User: The target is Prefoldin subunit alpha, from a Thermoproteota archaeon (possibly only one domain of it).
Target sequence: MYDLNLTYLVTYSSWEEKELSSGGAAEDLETLSAIYRALVDEANRLNMIINDLVRSKETLRSLKSLRDKKEGVERMIVPAGSFIGLLVENVNPERVLVLLGSNVYAEMSLERAIEELDSRIEQGQKALESIQSQINQIEEKINVAMRKAQKGTKSKSSS
Starting binder, 63 residues: MTKEEKLKKIQELAKEFIEKYPELELNFQYEIDEDGNLVTIAVISFKSPEHIKEFTELIAKAQ

Here is the predicted structure of the unmutated complex.
């Protein structure tokens, strides 16, 4: 299972290059189809990460707006599962925790956190564009393989 | 590697990183995970984006 954090984005580029360079087996229609499905699954997962980052940034922007207006965040309810809320007092919006790995957070200022999320969103969007390009490329390889399979099927004339 | 083993490994990397950069602070806190359990998390007060990048690459290599 992939982490929904910076580690995932850093690792993604290396995986992407390795998948495309497996050319020898890439002419087999079954193999090409598996690669296509994996790319689509990866694009979906990346889009989910981007959406989570955008929502997180929106939360930080809301906190920044409250701080800038000098409105206190005196009390907040933090969900603890589906049926319990913890009442938290004296929330400090000047320091936030940004997830780096499954159980490691970076403590940084609100402003630094917004910048960090912006950077991750940009990286994710560029990665998504790249995987969409790879999907187009594998679709072309699938089309070529399908033409070869159809030509072979027509030569056999009965299926 | 189990989720628990992965978490422990990442926490060990965090301790090693602090040994390399003693000016950084490492604190352990609790969060509530997806299953509703209290789990220990590591919080590092990074001083620079370069330290963040270095640590993130270290985690990526360990996976």
């Amino acid at each position: 299972m992939y982490d929904l954090n910076l580690t995932y984005l850093v690792t993604y580029s290396s995986w992407e290059e390795k998948e495309l360079s497996s050319g020898g087996a890439a002419e087999d229609l079954e193999t090409l189809s598996a690669i296509y499905r994996a790319l689509v699954d990866e694009a979906n997962r990346l889009n989910m990460i981007i959406n989570d980052l955008v929502r997180s940034k929106e939360t930080l922007r809301s906190l920044k707006s409250l701080r800038d207006k000098k409105e206190g965040v005196e009390r907040m309810i933090v969900p603890a599962g589906s049926f319990i809320g913890l009442l938290v007092e004296n929330v400090n919006p000047e320091r936030v925790l940004v997830l780096l790995g499954s159980n490691v957070y970076a403590e940084m200022s609100l402003e630094r956190a917004i910048e960090e999320l912006d950077s991750r969103i940009e990286q994710g969007q560029k990665a998504l564009e790249s995987i969409q390009s790879q999907i187009n490329q594998i679709e072309e390889k699938i089309n070529v393989a399908m033409r070869k399979a159809q030509k072979g099927t027509k030569s056999k004339s009965s299926s | 590697m189990t989720k628990e083993e992965k978490l422990k490994k990442i926490q060990e990397l965090a301790k090693e990183f602090i040994e390399k950069y003693p000016e950084l602070e490492l604190n352990f806190q609790y969060e509530i995970d997806e299953d509703g359990n209290l789990v220990t998390i590591a919080v590092i007060s990074f001083k620079s984006p370069e330290h963040i990048k270095e640590f993130t690459e270290l985690i990526a290599k360990a996976q």
All structures and binding outcomes here are computational estimates; none has been measured.
The first candidate carries E31V and I52L. In the starting design, binder E31 on strand 1 hydrogen-bonds to and packs against target Y105, while binder I52 on helix 2 packs on target L100. Would the E31V, I52L variant hurt the binder's grip on the target?

Advisor: Yes, it is predicted to weaken binding, so the starting design remains the running best. The model cannot place this variant with confidence, which leaves no new contacts to read. Nothing here explains the drop or separates the two mutations.

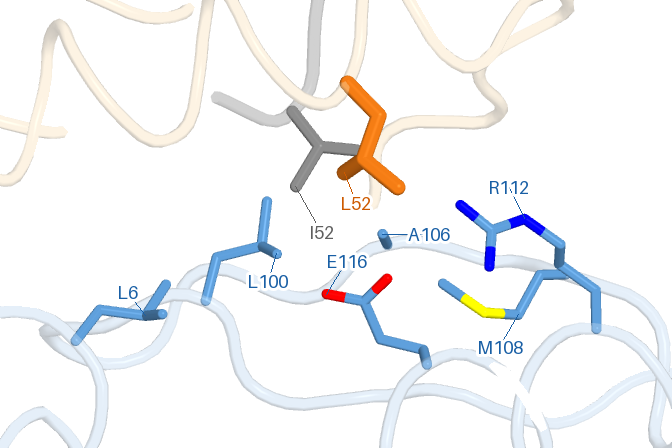
Close-up of I52L, with the old side chain in gray, the new one in orange and target residues, including L100, A106 and M108, in blue. Here and below, any dashes link polar atoms that lie close in one sampled model; the text follows the consensus of the predictions, so the two can differ.

User: The next candidate puts Q11E and A42E on the starting design. Binder Q11 on helix 1 packs on target N103. Binder A42 on strand 2 pairs backbone to backbone with N103 and Y105, and its side chain rests on V104. Is Q11E with A42E expected to increase the affinity of the binder for the target?

Advisor: No; a large decrease is expected, and the starting design stays. Again the modelled pose is unreliable. One likely factor is that E42 would bring a negative charge to greasy V104, though Q11E may share the blame.

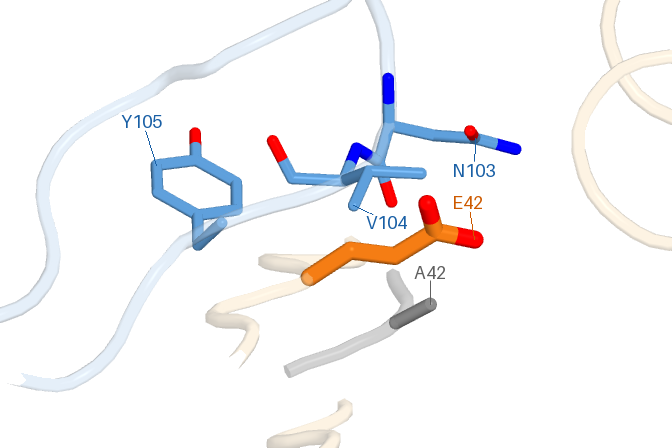
Close-up of A42E laid onto the earlier design's pose, near target N103, V104 and Y105.

User: Now L7Q, I52Y and A62V together. Binder L7 on helix 1 packs on target S102 and N103, and its backbone hydrogen-bonds to N103. I52 packs on L100. A62, late in helix 2, has no steady target contact. Is this combination deleterious to binding of the target?

Advisor: No; it is predicted to be advantageous, and all three mutations carry forward in a new running best. Y52 now packs on L100, A106 and E116 and hydrogen-bonds to E116 and R120. Q7 still packs on N103, V62 touches nothing steadily, and nearby I59 gains L100, while T56 loses L6. Tyrosine probably suits position 52 because its ring can pack while its hydroxyl meets polar neighbours, but the trio was tested as a unit.

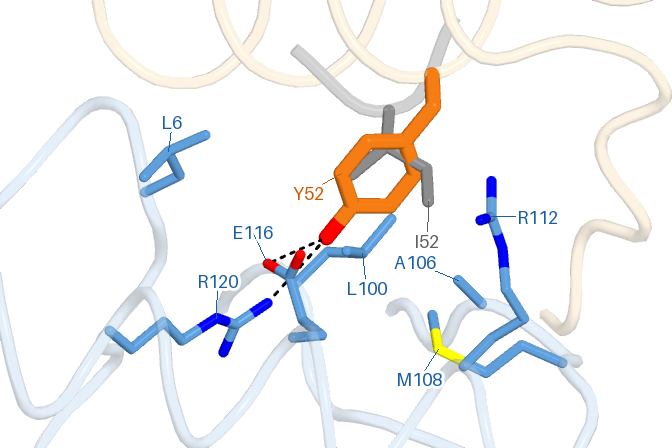
Close-up of I52Y, with target L100, A106, E116 and R120 among the residues drawn.

User: Take that running best and apply D33E and Y52I. Binder D33 on strand 1 has no steady contact; Y52 has the packing and hydrogen bonds just described. Identify the impact of D33E with Y52I on the binding strength of this binder.

Advisor: Binding strength is predicted to decrease, so Y52 and D33 stay. I52 only grazes L100 and M108, and E33 still contacts nothing steadily. The likely reason is that isoleucine cannot hydrogen-bond to E116 and R120 through its side chain.

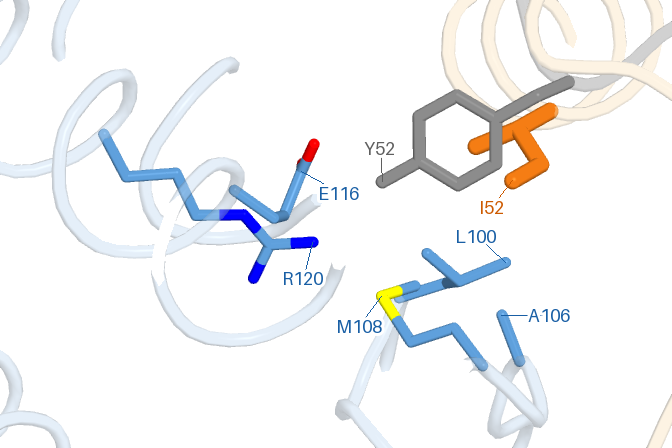
Close-up of Y52I, with target L100, A106, M108, E116 and R120.

User: Next, K6E, Q11F and E57V. Binder K6 on helix 1 touches target S102 only faintly, Q11 packs on N103, and E57 on helix 2 has no steady contact. What verdict would you give this set for binding the target?

Advisor: Unfavourable; predicted binding goes down sharply, and the running best is unchanged. No dependable pose emerges. In the starting design K6 formed a salt bridge with target D3, so E6 might be repelled there, but that is only one possibility among three mutations.

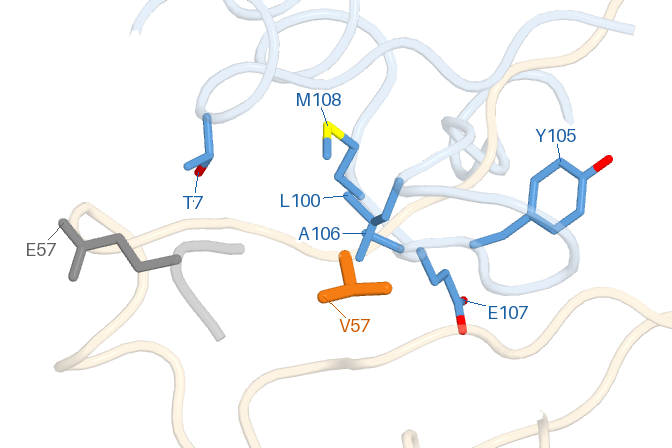
Close-up of E57V laid onto the earlier design's pose, with target L100, Y105, A106 and M108 among the residues drawn.

User: Consider I44L, E57W and I59Y. Binder I44 on strand 2 packs on target V104 and pairs through its backbone with Y105 and E107. E57 contacts nothing steadily, and I59 on helix 2 packs on L100. Would this variant hurt the binder's grip on the target?

Advisor: Yes, it is predicted to weaken binding greatly; none of the three is kept. The model finds no pose worth trusting. Tyrosine is bulkier and more polar than isoleucine, so Y59 may fit poorly beside L100, but the effects cannot be divided.

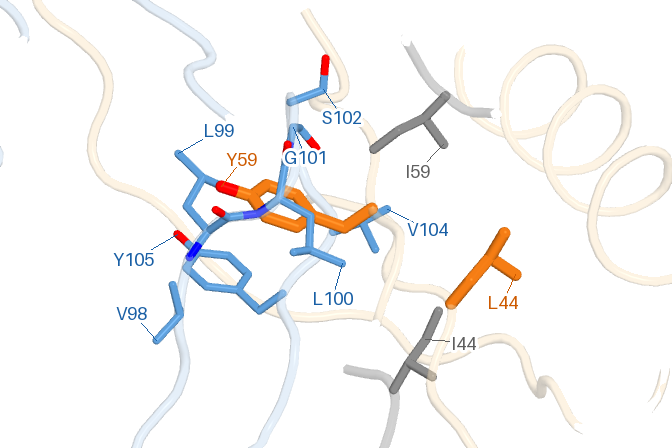
Close-up of I59Y and I44L laid onto the earlier design's pose, with target L100, G101, V104 and Y105 among the residues drawn.

User: What about Q7R and I59N? Binder Q7 packs on target N103, and I59 packs on L100. Is the pair expected to increase the affinity of the binder for the target?

Advisor: No; a decrease is expected, and the running best holds. R7 keeps its packing on N103, whereas N59 only brushes L100 and G101. V43 gains a contact with E107. The likelier weak spot is N59, since a polar amide is a poor substitute for a greasy side chain against L100.

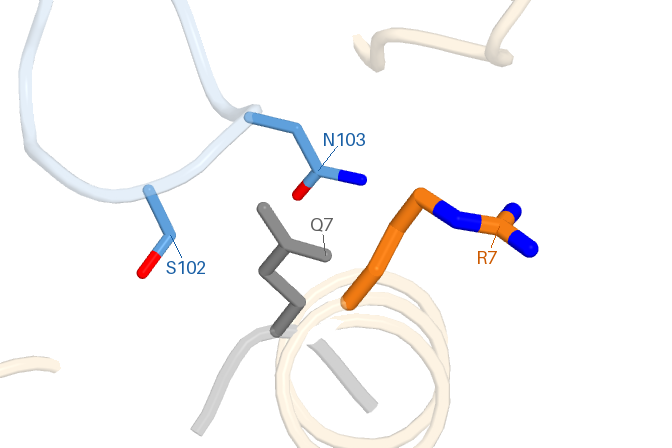
Close-up of Q7R, with target S102 and N103.

User: Now Y30P and S45R. Binder Y30 on strand 1 has no steady target contact; S45 on strand 2 hydrogen-bonds to target E107. Is Y30P with S45R deleterious to binding of the target?

Advisor: No; it is predicted to be advantageous, and both mutations join the running best. R45 forms a salt bridge with E107, although it also sits near the like-charged R95. V43 gains packing on E107, and P30 remains without contact. Pairing opposite charges at E107 probably helps, but Y30P's share is unknown.

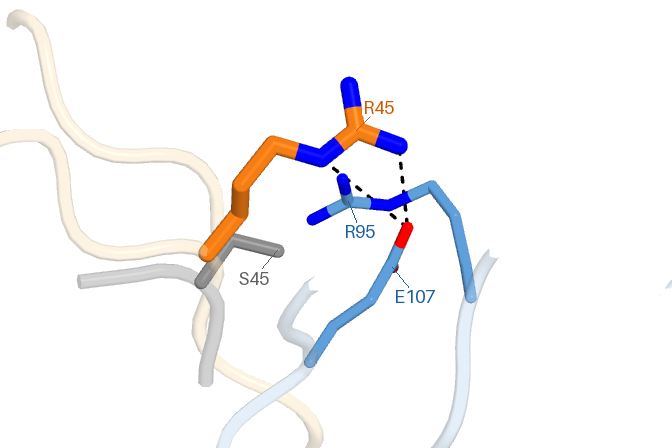
Close-up of S45R, with target R95 and E107.

User: On this newer running best, try A42L, F46Y and F55Y. A42 pairs through its backbone with target N103 and Y105. Binder F46, in a loop, packs on L100 and A106; F55 on helix 2 packs on L100 and V104. Identify the impact of these mutations on the binding strength of this binder.

Advisor: Binding strength is predicted to decrease by a large margin, so A42, F46 and F55 stay. The whole pose shifts. L42 keeps the backbone pairing and adds V104, but Y46 loses steady contact. Y55 moves to A106 and M108 and hydrogen-bonds to the backbone of E107. Y52 gains R112, while Q7 and Q11 lose N103 and V43 loses E107. The added hydroxyls may suit the greasy patch around L100 poorly, though no single mutation can be blamed.

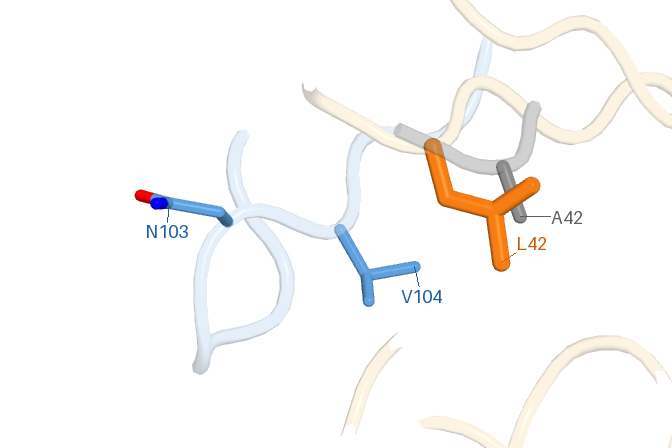
Close-up of A42L, with target N103 and V104.

User: Then V43P and I44V. Binder V43 on strand 2 packs on target L97 and E107; I44 packs on V104 and pairs through its backbone with Y105 and E107. What verdict would you give V43P with I44V for binding the target?

Advisor: Unfavourable; predicted binding falls steeply, and the running best stands. The pose cannot be trusted. Proline has no backbone N–H to offer, so P43 probably disrupts the strand, but I44V was changed alongside it.

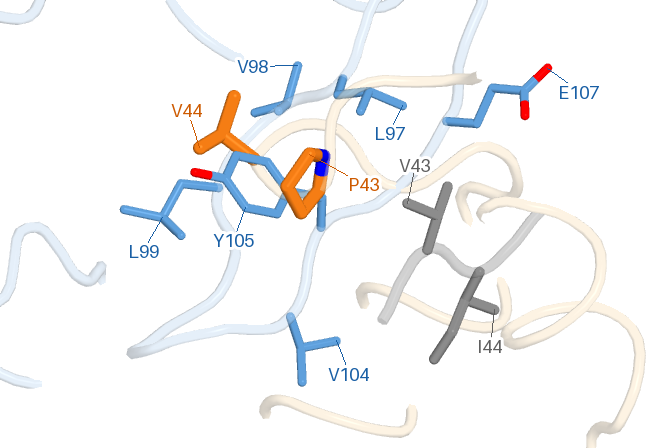
Close-up of I44V and V43P laid onto the earlier design's pose, with target L97, V104, Y105 and E107 among the residues drawn.

User: A candidate with three strand 2 mutations: A42M, I44L and R45L. A42 pairs with target N103 and Y105, I44 packs on V104 and pairs with Y105 and E107, and R45 has its salt bridge to E107 close to R95. Would this variant hurt the binder's grip on the target?

Advisor: No, binding is predicted to hold about steady, and the running best is retained. M42 keeps its pairing and adds V104, L44 preserves its contacts, and L45 packs on E107 without the salt bridge. Y52 gains M108, Q7 moves from N103 to S102, and Q11 loses N103. Added greasy contact may offset the lost charge pairing.

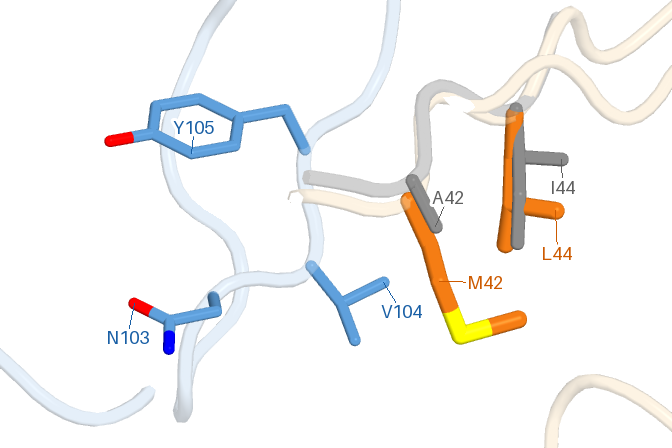
Close-up of I44L and A42M, with target N103, V104 and Y105.

User: Now Q11K and E23D. Binder Q11 packs on target N103, and E23, in a loop, has no steady contact. Is the pair expected to increase the affinity of the binder for the target?

Advisor: No; a decrease is expected, so neither is adopted. K11 loses its steady contact, D23 makes none, and Q7 gains S102. Losing N103 at position 11 is not a full explanation, because the previous candidate lost it too without a predicted penalty.

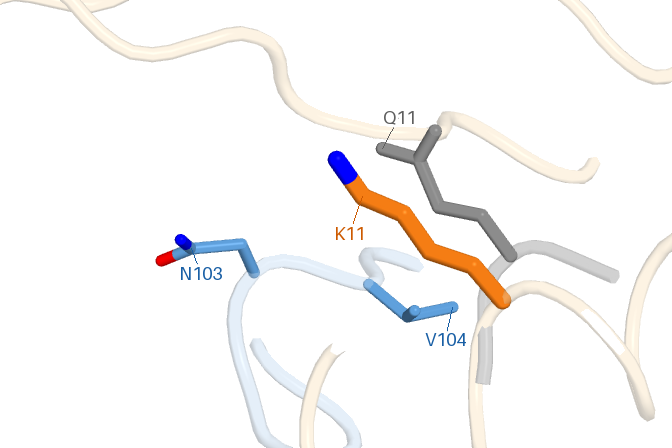
Close-up of Q11K, with target N103 and V104.

User: Try E31G and I41F. Binder E31 hydrogen-bonds to and packs on target Y105; I41 on strand 2 packs on N103 and Y105. Is E31G with I41F deleterious to binding of the target?

Advisor: No, it is predicted to be roughly neutral, and the running best is kept. G31 loses Y105, while F41 still packs on N103 and Y105. Q7 gains S102 and Q11 loses N103. F41, also greasy, may be covering for the missing E31 contact.

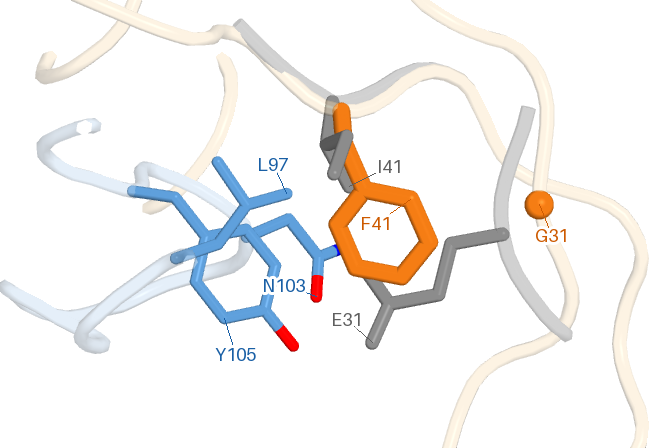
Close-up of I41F and E31G, with target L97, N103 and Y105.

User: Next, Q7L and Q11E. Binder Q7 packs on target N103 and hydrogen-bonds to it through its backbone; Q11 also packs on N103. Identify the impact of Q7L with Q11E on the binding strength of this binder.

Advisor: Binding strength is predicted to decrease, leaving the running best in place. L7 packs on S102 instead, and E11 has no steady contact. Leucine offers N103 no polar side chain, which may contribute, but the two mutations are not separated.

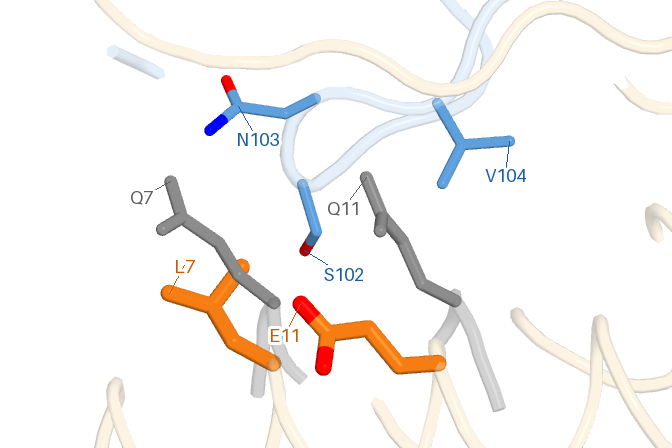
Close-up of Q7L and Q11E, with target S102, N103 and V104.

User: How about I10A and L24V? Binder I10 on helix 1 packs on target V104, and L24, in a loop, has no steady contact. What verdict would you give I10A with L24V for binding the target?

Advisor: Favourable; predicted binding goes up, and both mutations enter the running best. A10 only skims G101, S102 and V104, but I59 gains G101 and V104, and Q63 hydrogen-bonds to S102. Q11 loses N103 and V43 loses E107. The smaller alanine may leave room for I59 to settle in; L24V's part is unresolved.

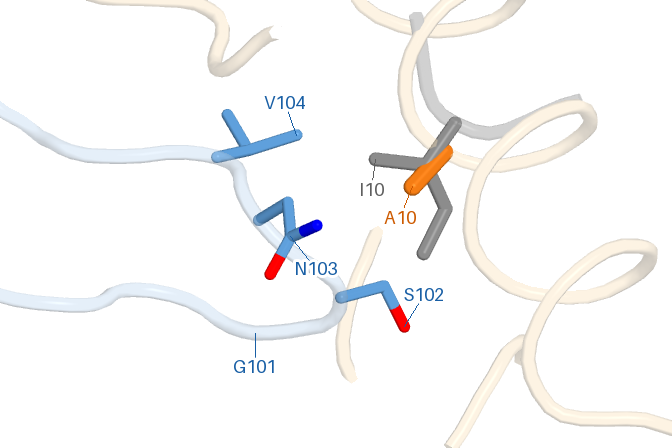
Close-up of I10A, with target G101, S102, N103 and V104.

User: With those included, test V39Y and E57F. Binder V39 on strand 2 barely reaches target N103, and E57 has no steady contact. Would this variant hurt the binder's grip on the target?

Advisor: Yes, it is predicted to weaken binding greatly, so V39 and E57 remain. The model offers no reliable pose, and the earlier contacts, faint or absent, do not explain so large a loss.

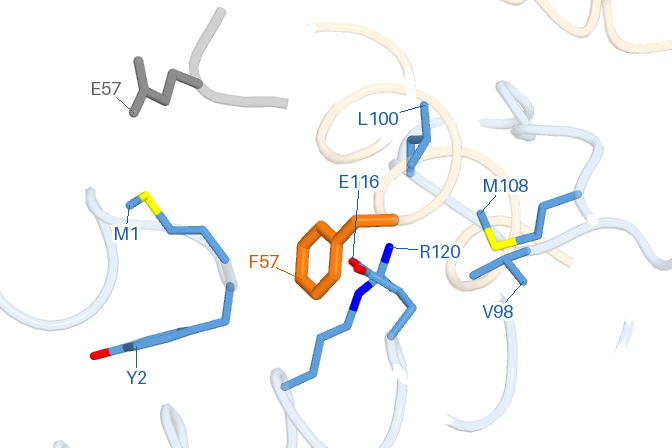
Close-up of E57F laid onto the earlier design's pose, with target L100, M108, E116 and R120 among the residues drawn.

User: Now E31Q and E34P. Binder E31 hydrogen-bonds to target Y105; E34, in a loop, has no steady contact. Is the pair expected to increase the affinity of the binder for the target?

Advisor: No; essentially no change is expected, and the running best stays. Q31 keeps the hydrogen bond to Y105, and P34 touches nothing steadily. Glutamine is polar like glutamate, so the negative charge itself seems unimportant here.

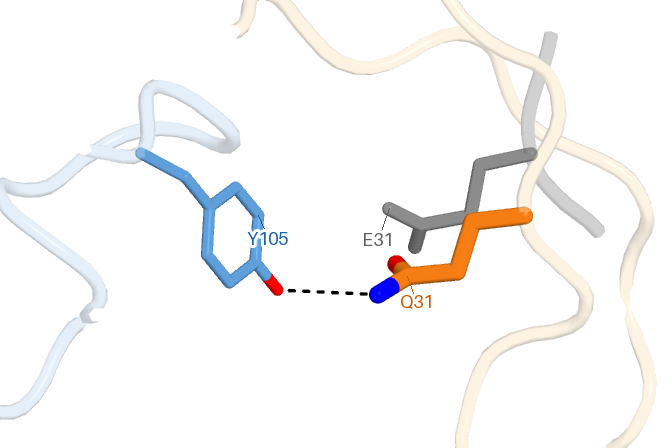
Close-up of E31Q, with target Y105.

User: And E31Q with I18V instead? Binder I18 on helix 1 has no steady target contact, and E31 again hydrogen-bonds to Y105. Is this pair deleterious to binding of the target?

Advisor: No, it is predicted to be about neutral, and the running best is unchanged. Q31 again holds Y105, and V18 stays out of contact. Both swaps preserve polarity or greasiness, which fits the flat result.

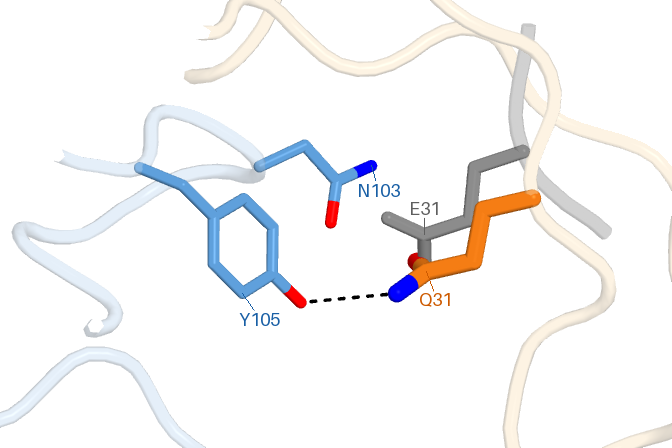
Close-up of E31Q, with target N103 and Y105.

User: Which design is the overall best?

Advisor: The one carrying L7Q, I10A, L24V, Y30P, S45R, I52Y and A62V, predicted to bind far better than the starting design.
Final binder: MTKEEKQKKAQELAKEFIEKYPEVELNFQPEIDEDGNLVTIAVIRFKSPEHYKEFTELIAKVQ

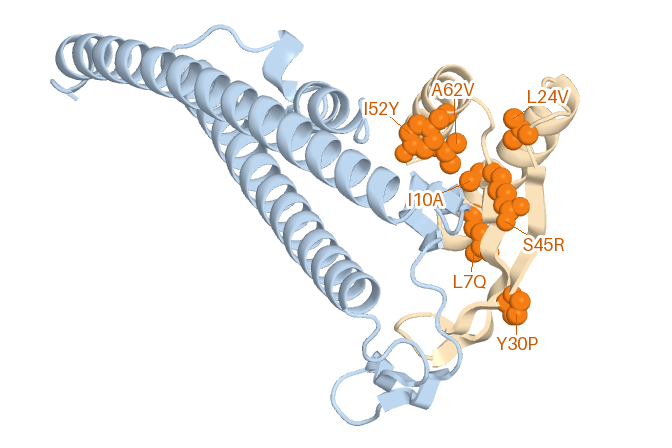
The whole final complex, with the target in pale blue, the binder in pale orange and the side chains that differ from the start as orange spheres.

User: So what does this target want from a binder?

Advisor: The predictions favor a strand that pairs with the target's N103, Y105 and E107 through the backbones of A42 and I44. Keep proline out of its middle and a negative charge away from position 42; both appeared in sharply worse candidates, though never alone. Greasy I41, V43 and I44 suit this strand, and I41F and I44L each appeared in a neutral candidate. Arginine at 45 can pair with E107, but leucine there was also tolerated in combination.

On helix 2, the predictions favor tyrosine at 52, which packs around L100 and A106 and hydrogen-bonds to E116 and R120. Greasy F55 and I59, with F46 from the loop, cover the patch around L100; polar replacements there came only in worse candidates. On helix 1, Q7 suits N103 and a small A10 appears helpful. Leave Q11 alone: its contact seems dispensable, yet every replacement came in a weaker candidate. E31 tolerates glutamine. E57 is best left unchanged, although its contacts do not show why.